# Editing a minibinder against FlgC

A tyrosine flanked by charged and nonpolar side chains marks the largely helical site considered here on FlgC, a flagellar basal-body rod protein from Clostridiaceae. All structures and changes in binding described below were computed, not measured.

Target sequence, possibly one domain of the protein: MLNNAFRSMRISASGLAAERMRMDLISSNIANYNSIKTDTTDAYKRKIAVFQEHLDRSMSGLNKFKGVKVSKIMEDNSPSKMILDPTHPYANEEGFVEGSNVNILNEMAEMILATRSYESNADNFNANKQMFMKALEIGK

Starting binder, 82 residues: MDKELEELAQKGFRLLIDVVKKNPKDKRLKNILKAFLRFVISGNVKPSDFYVEEYKEIFGDDDDDDDDDDDIFERFLKLRKK

The binder's first helix lay along the target's stretch from I104 to E119, while its second reached R20 through Y33.

## 1. N44G

The binder's loop residue N44 rested against the target's Y33 and hydrogen-bonded to it. With glycine there, the candidate came out behind in the prediction, and the starting design remained the running best. No reliable pose emerged, so blaming the lost Y33 contact is tentative.

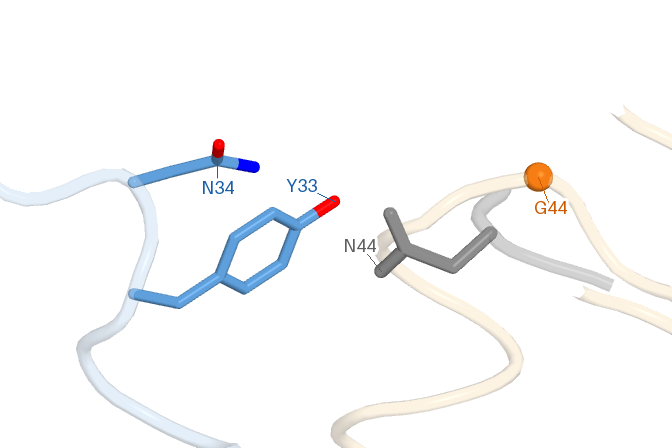
N44G laid onto the earlier pose near Y33 and N34, with the old side chain gray, the new residue orange and target residues blue. Here and below, any dashes link polar atoms that lie close in one sampled model; the text goes by what most predictions agree on, which may be fewer bonds.

## 2. R28W

In the binder's second helix, R28 lay against the target's R20 and D24, forming a salt bridge with D24. The calculation favored tryptophan, which was carried forward. W28 still touched both residues, hydrogen-bonded to D24 and also reached M23 and Y118, although the binder's L29 lost M23. The broad ring probably covered this mixed surface better while keeping a donor for the aspartate.

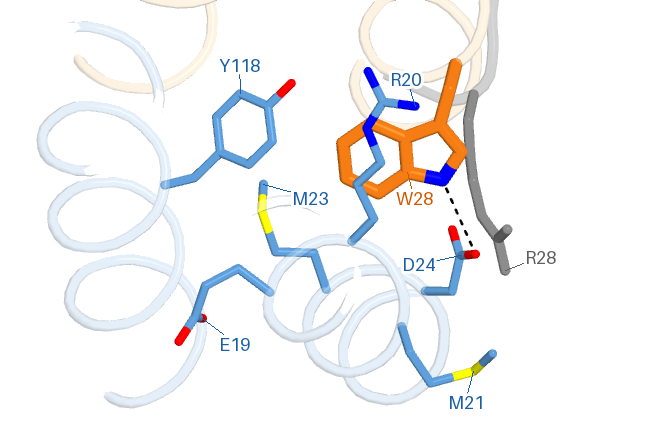
R28W with the target's R20, M23, D24 and Y118.

## 3. D18R

D18, in the binder's first helix, had no lasting contact with the target. Arginine strengthened the modelled interaction and joined the running best. It formed a salt bridge with the target's E119, which apparently outweighed sitting near the like charge of R116.

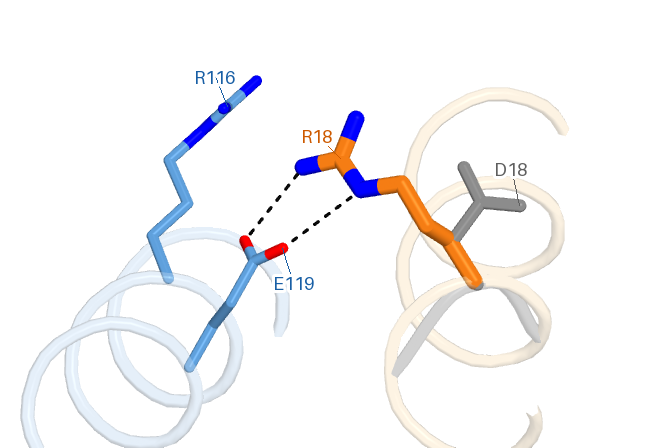
D18R beside the target's R116 and E119.

## 4. R18Y

Tyrosine replaced the binder arginine that paired with E119 near R116. The predicted effect was negative, so R18 stayed. Y18 leaned against E119 but could offer no opposite charge, suggesting that contact alone was worth less than the salt bridge.

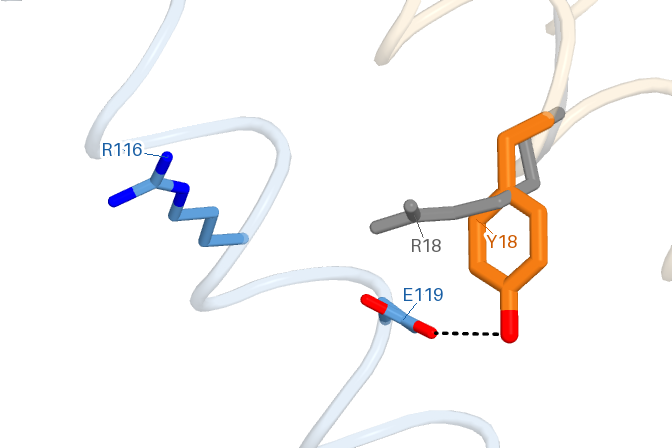
R18Y beside the target's R116 and E119.

## 5. W28E

Glutamate took the place of the binder tryptophan covering R20, M23, D24 and Y118. This candidate was expected to be a much weaker binder and was dropped. Its pose was uncertain, but losing the ring and placing an acid near the target's D24 were both plausible costs.

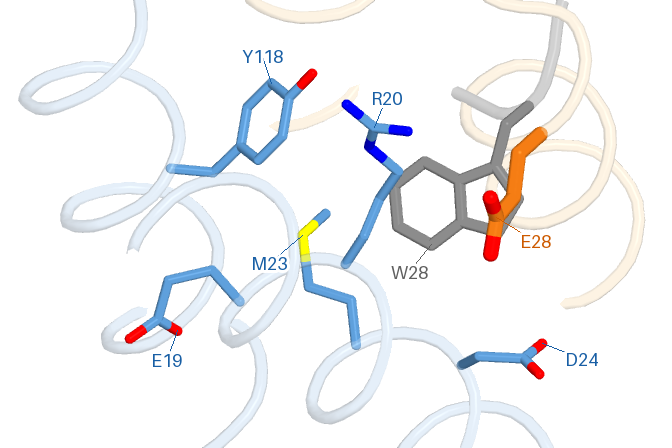
W28E with the target's R20, M23, D24 and Y118.

## 6. R18D/W28R/G43H

These edits removed the binder's bridge to E119, took away its ring beside M23 and Y118, and put histidine at G43, a second-helix position with no regular target contact. The candidate came out far behind in the prediction and was discarded. It had no dependable pose. Undoing both earlier gains probably hurt, but the histidine's share could not be separated.

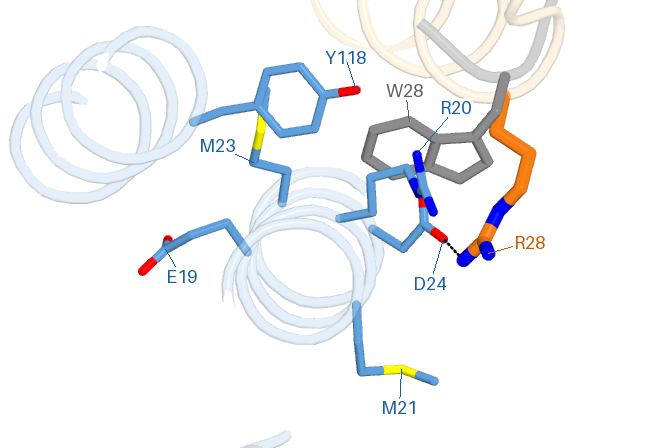
W28R, one of the combined edits, with the target's R20, M23, D24 and Y118.

## 7. K22A

The binder's K22, in the first helix, formed salt bridges with the target's E119 and D123. Alanine was strongly disfavored by the calculation, and lysine was retained. A22 made no consistent contact, and W28 lost touch with M23. The acidic patch seemed to need a long, positive partner here.

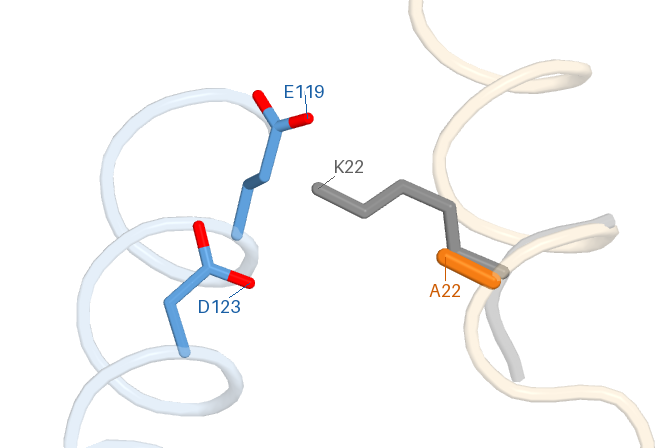
K22A facing the target's E119 and D123.

## 8. G43L

Leucine alone was introduced at the binder's G43, which had not engaged the target. The candidate came out ahead in the prediction and became the running best. L43 nestled against the target's Y33 and I104, probably filling nonpolar space that glycine left empty. Elsewhere in the binder, S42 gained a hydrogen bond to Y33, I32 and F36 reached M111, F36 left M108, and L5 left I104.

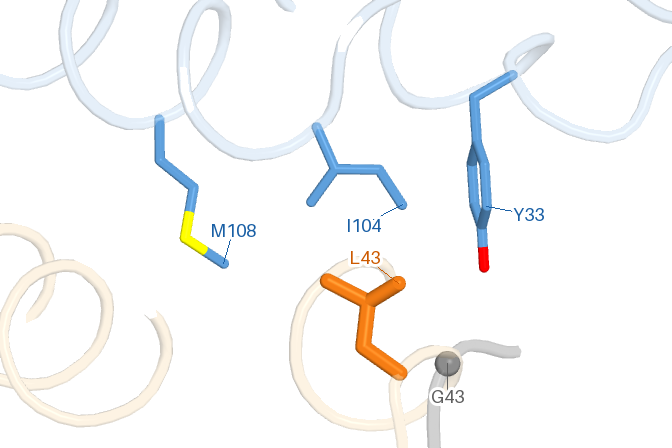
G43L with the target's Y33, I104 and M108.

## 9. I32K

I32, in the binder's second helix, touched the target's M23 and M111. Lysine left the modelled interaction essentially unchanged and was not adopted. K32 formed a salt bridge with D24 and F36 regained M108, but L43 lost Y33 and I104, and S42 lost its hydrogen bond. The gains and losses may have cancelled.

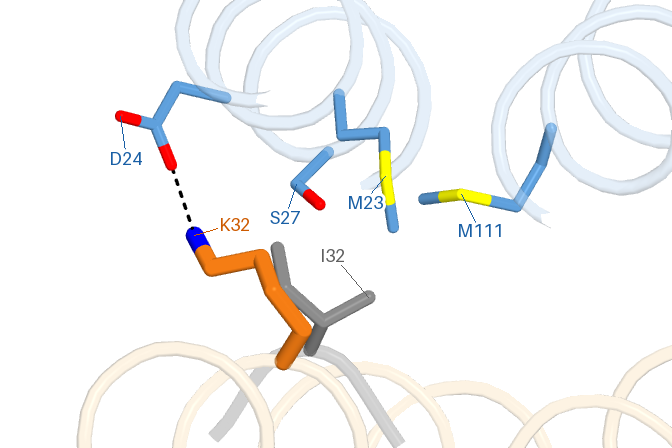
I32K among the target's M23, D24, S27 and M111.

## 10. D61P

The binder's D61 sat in an acidic loop, clear of the target. The calculation was indifferent to proline, and the running best stood. P61 made no contact either, consistent with a position outside the interface.

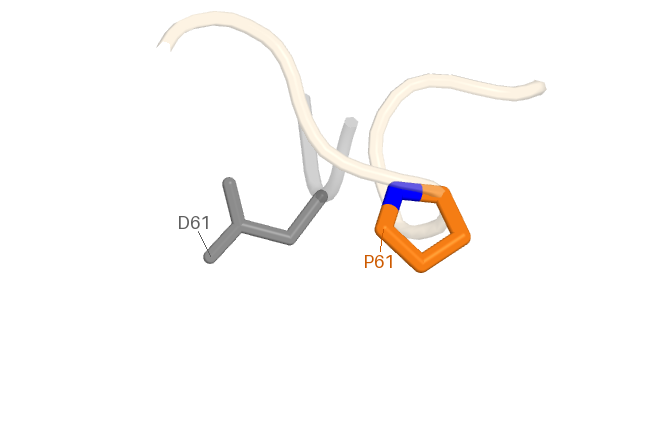
D61P, with no target residue close enough to draw.

## 11. Y51E

Y51, in the binder's third helix, was also out of contact with the target. Glutamate weakened the modelled interaction and was rejected. E51 touched no target residue, so direct contacts did not explain the result. However, the binder's S42 and L43 both lost Y33, L5 shifted from M108 to I104, and F36 gained M108. The tyrosine may have supported the binder's own fold.

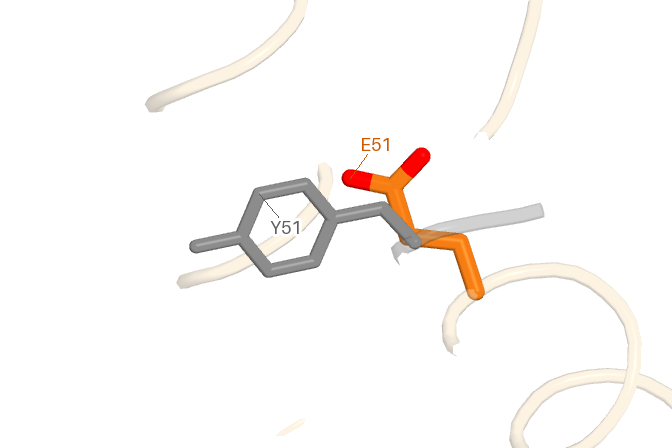
Y51E, with no target residue near enough to show.

## 12. K11E

The binder's K11 lay against the target's I112 from the first helix. Reversing its charge had a neutral predicted effect, and K11 stayed. E11 kept the I112 contact and added a salt bridge with R116, while the binder's V19 lost T115. An extra charge pair evidently did not guarantee a gain.

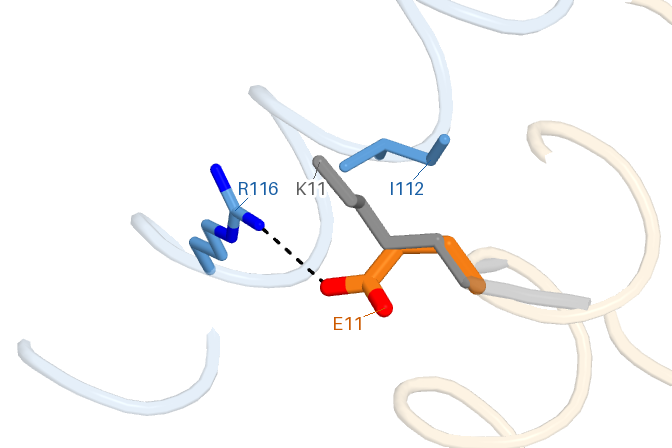
K11E next to the target's I112 and R116.

## 13. L8K

In the same binder helix, L8 touched the target's L105 and M108. With lysine, the candidate came out about level in the prediction, leaving the running best unchanged. K8 touched the same residues, probably because its hydrocarbon stem could stand in for leucine.

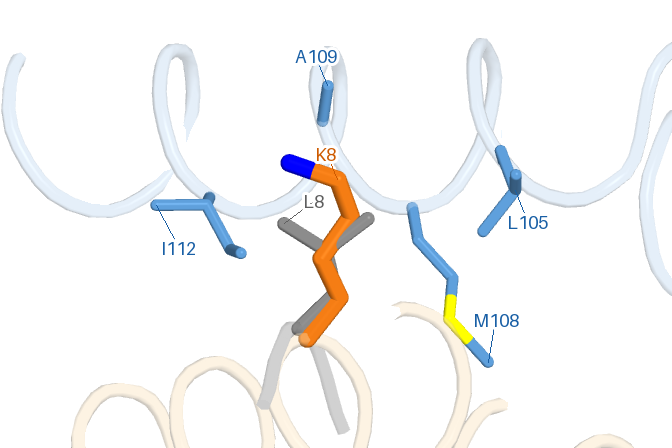
L8K with the target's L105, M108, A109 and I112.

## 14. R18D

This time the binder's R18, still bridged to E119, was returned to aspartate with no other edit. The predicted effect was strongly negative, and arginine was kept. D18 found no steady partner, and S42 lost its bond to Y33, though L5 regained I104. Together with the tyrosine candidate, this suggested that E119 favored a positive neighbor over a neutral or acidic one.

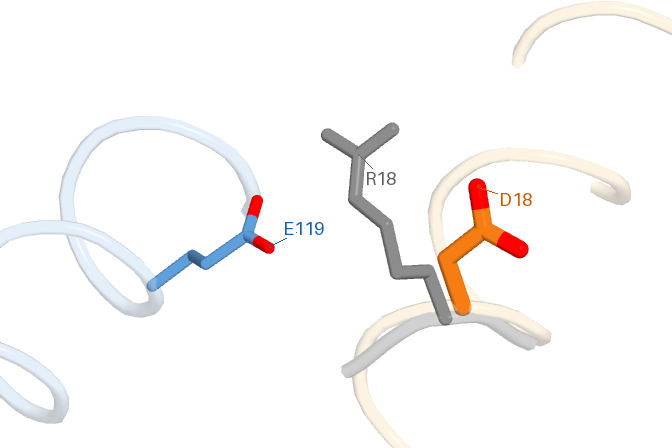
R18D near the target's E119.

## 15. L15Y

From the binder's first helix, L15 sat against the target's I112, T115 and R116. Tyrosine made the modelled interaction much weaker and was not kept. Y15 touched the same residues, so its own contacts did not explain the drop. Its bulk may have disturbed the fit of the helices, since the binder's L5 lost M108 and S42 lost Y33.

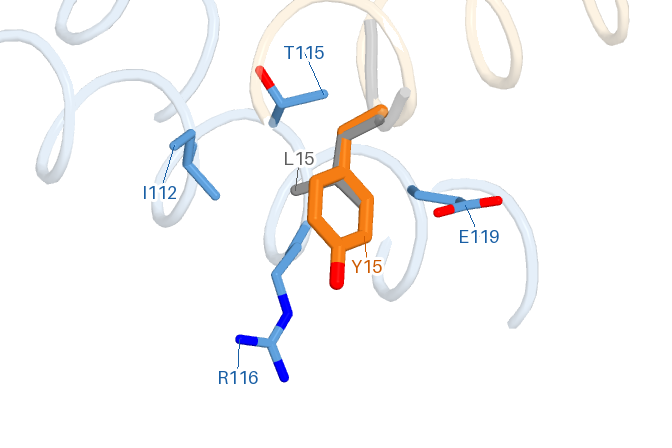
L15Y with the target's I112, T115, R116 and E119.

## 16. G12V/I32K/F39S

In the binder's first helix, G12 only grazed the target's I112. In the second, I32 touched M23 and M111, and F39 lay against I30, Y33, I104 and M108. With valine, lysine and serine in their places, the candidate was expected to be a stronger binder, and all three edits were carried forward.

V12 settled against M108, M111 and I112, K32 bridged to D24, and S39 just brushed I30 and A31. The binder's L5 regained I104 and F36 moved from M111 to M108, while V19 lost T115 and S42 lost Y33. New nonpolar contact from valine may have offset the missing phenylalanine ring. No single edit could be credited, however: I32K had been neutral alone, and the others were never isolated.

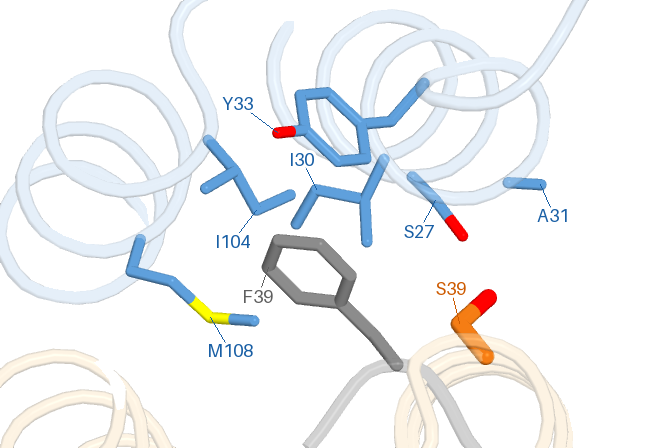
F39S, one of the combined edits, with the target's I30, A31, Y33, I104 and M108.

## The resulting design

The best design carried G12V/D18R/R28W/I32K/F39S/G43L. It came out far ahead of the start in the prediction, with a confidently modelled interface.

Final sequence: MDKELEELAQKVFRLLIRVVKKNPKDKWLKNKLKAFLRSVISLNVKPSDFYVEEYKEIFGDDDDDDDDDDDIFERFLKLRKK

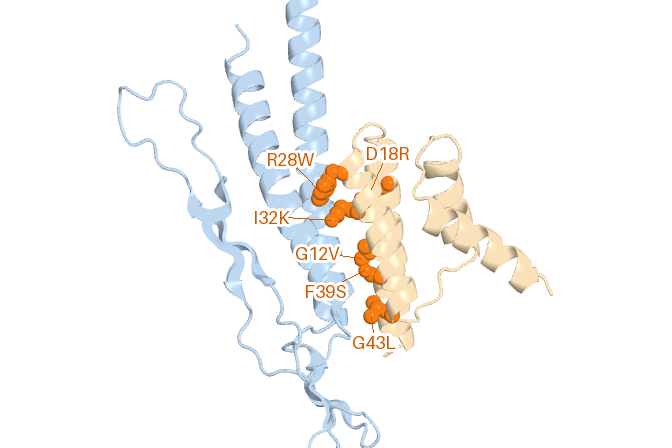
The whole final complex, with the target pale blue, the binder pale orange and side chains that differ from the start as orange spheres.

## What the predictions favor against FlgC

The predictions favored long, positive side chains at binder positions 18 and 22, facing the target's E119 and, for 22, D123. At 28 they favored tryptophan, which spanned R20, M23 and Y118 while hydrogen-bonding to D24. Leucine at 43 suited the patch formed by Y33 and I104.

The target's nonpolar strip from I104 to T115 was covered by aliphatic binder residues, including L5, V12 and L15, although valine was supported only in combination. Position 8 tolerated lysine, and 11 accepted either charge. New salt bridges from 11 or 32 brought no predicted gain by themselves.

The calculations argued against acids at 18 or 28, tyrosine at 15 or 18, and trimming K22 to alanine. They also favored keeping N44 and Y51, even though Y51 made no direct contact with the target.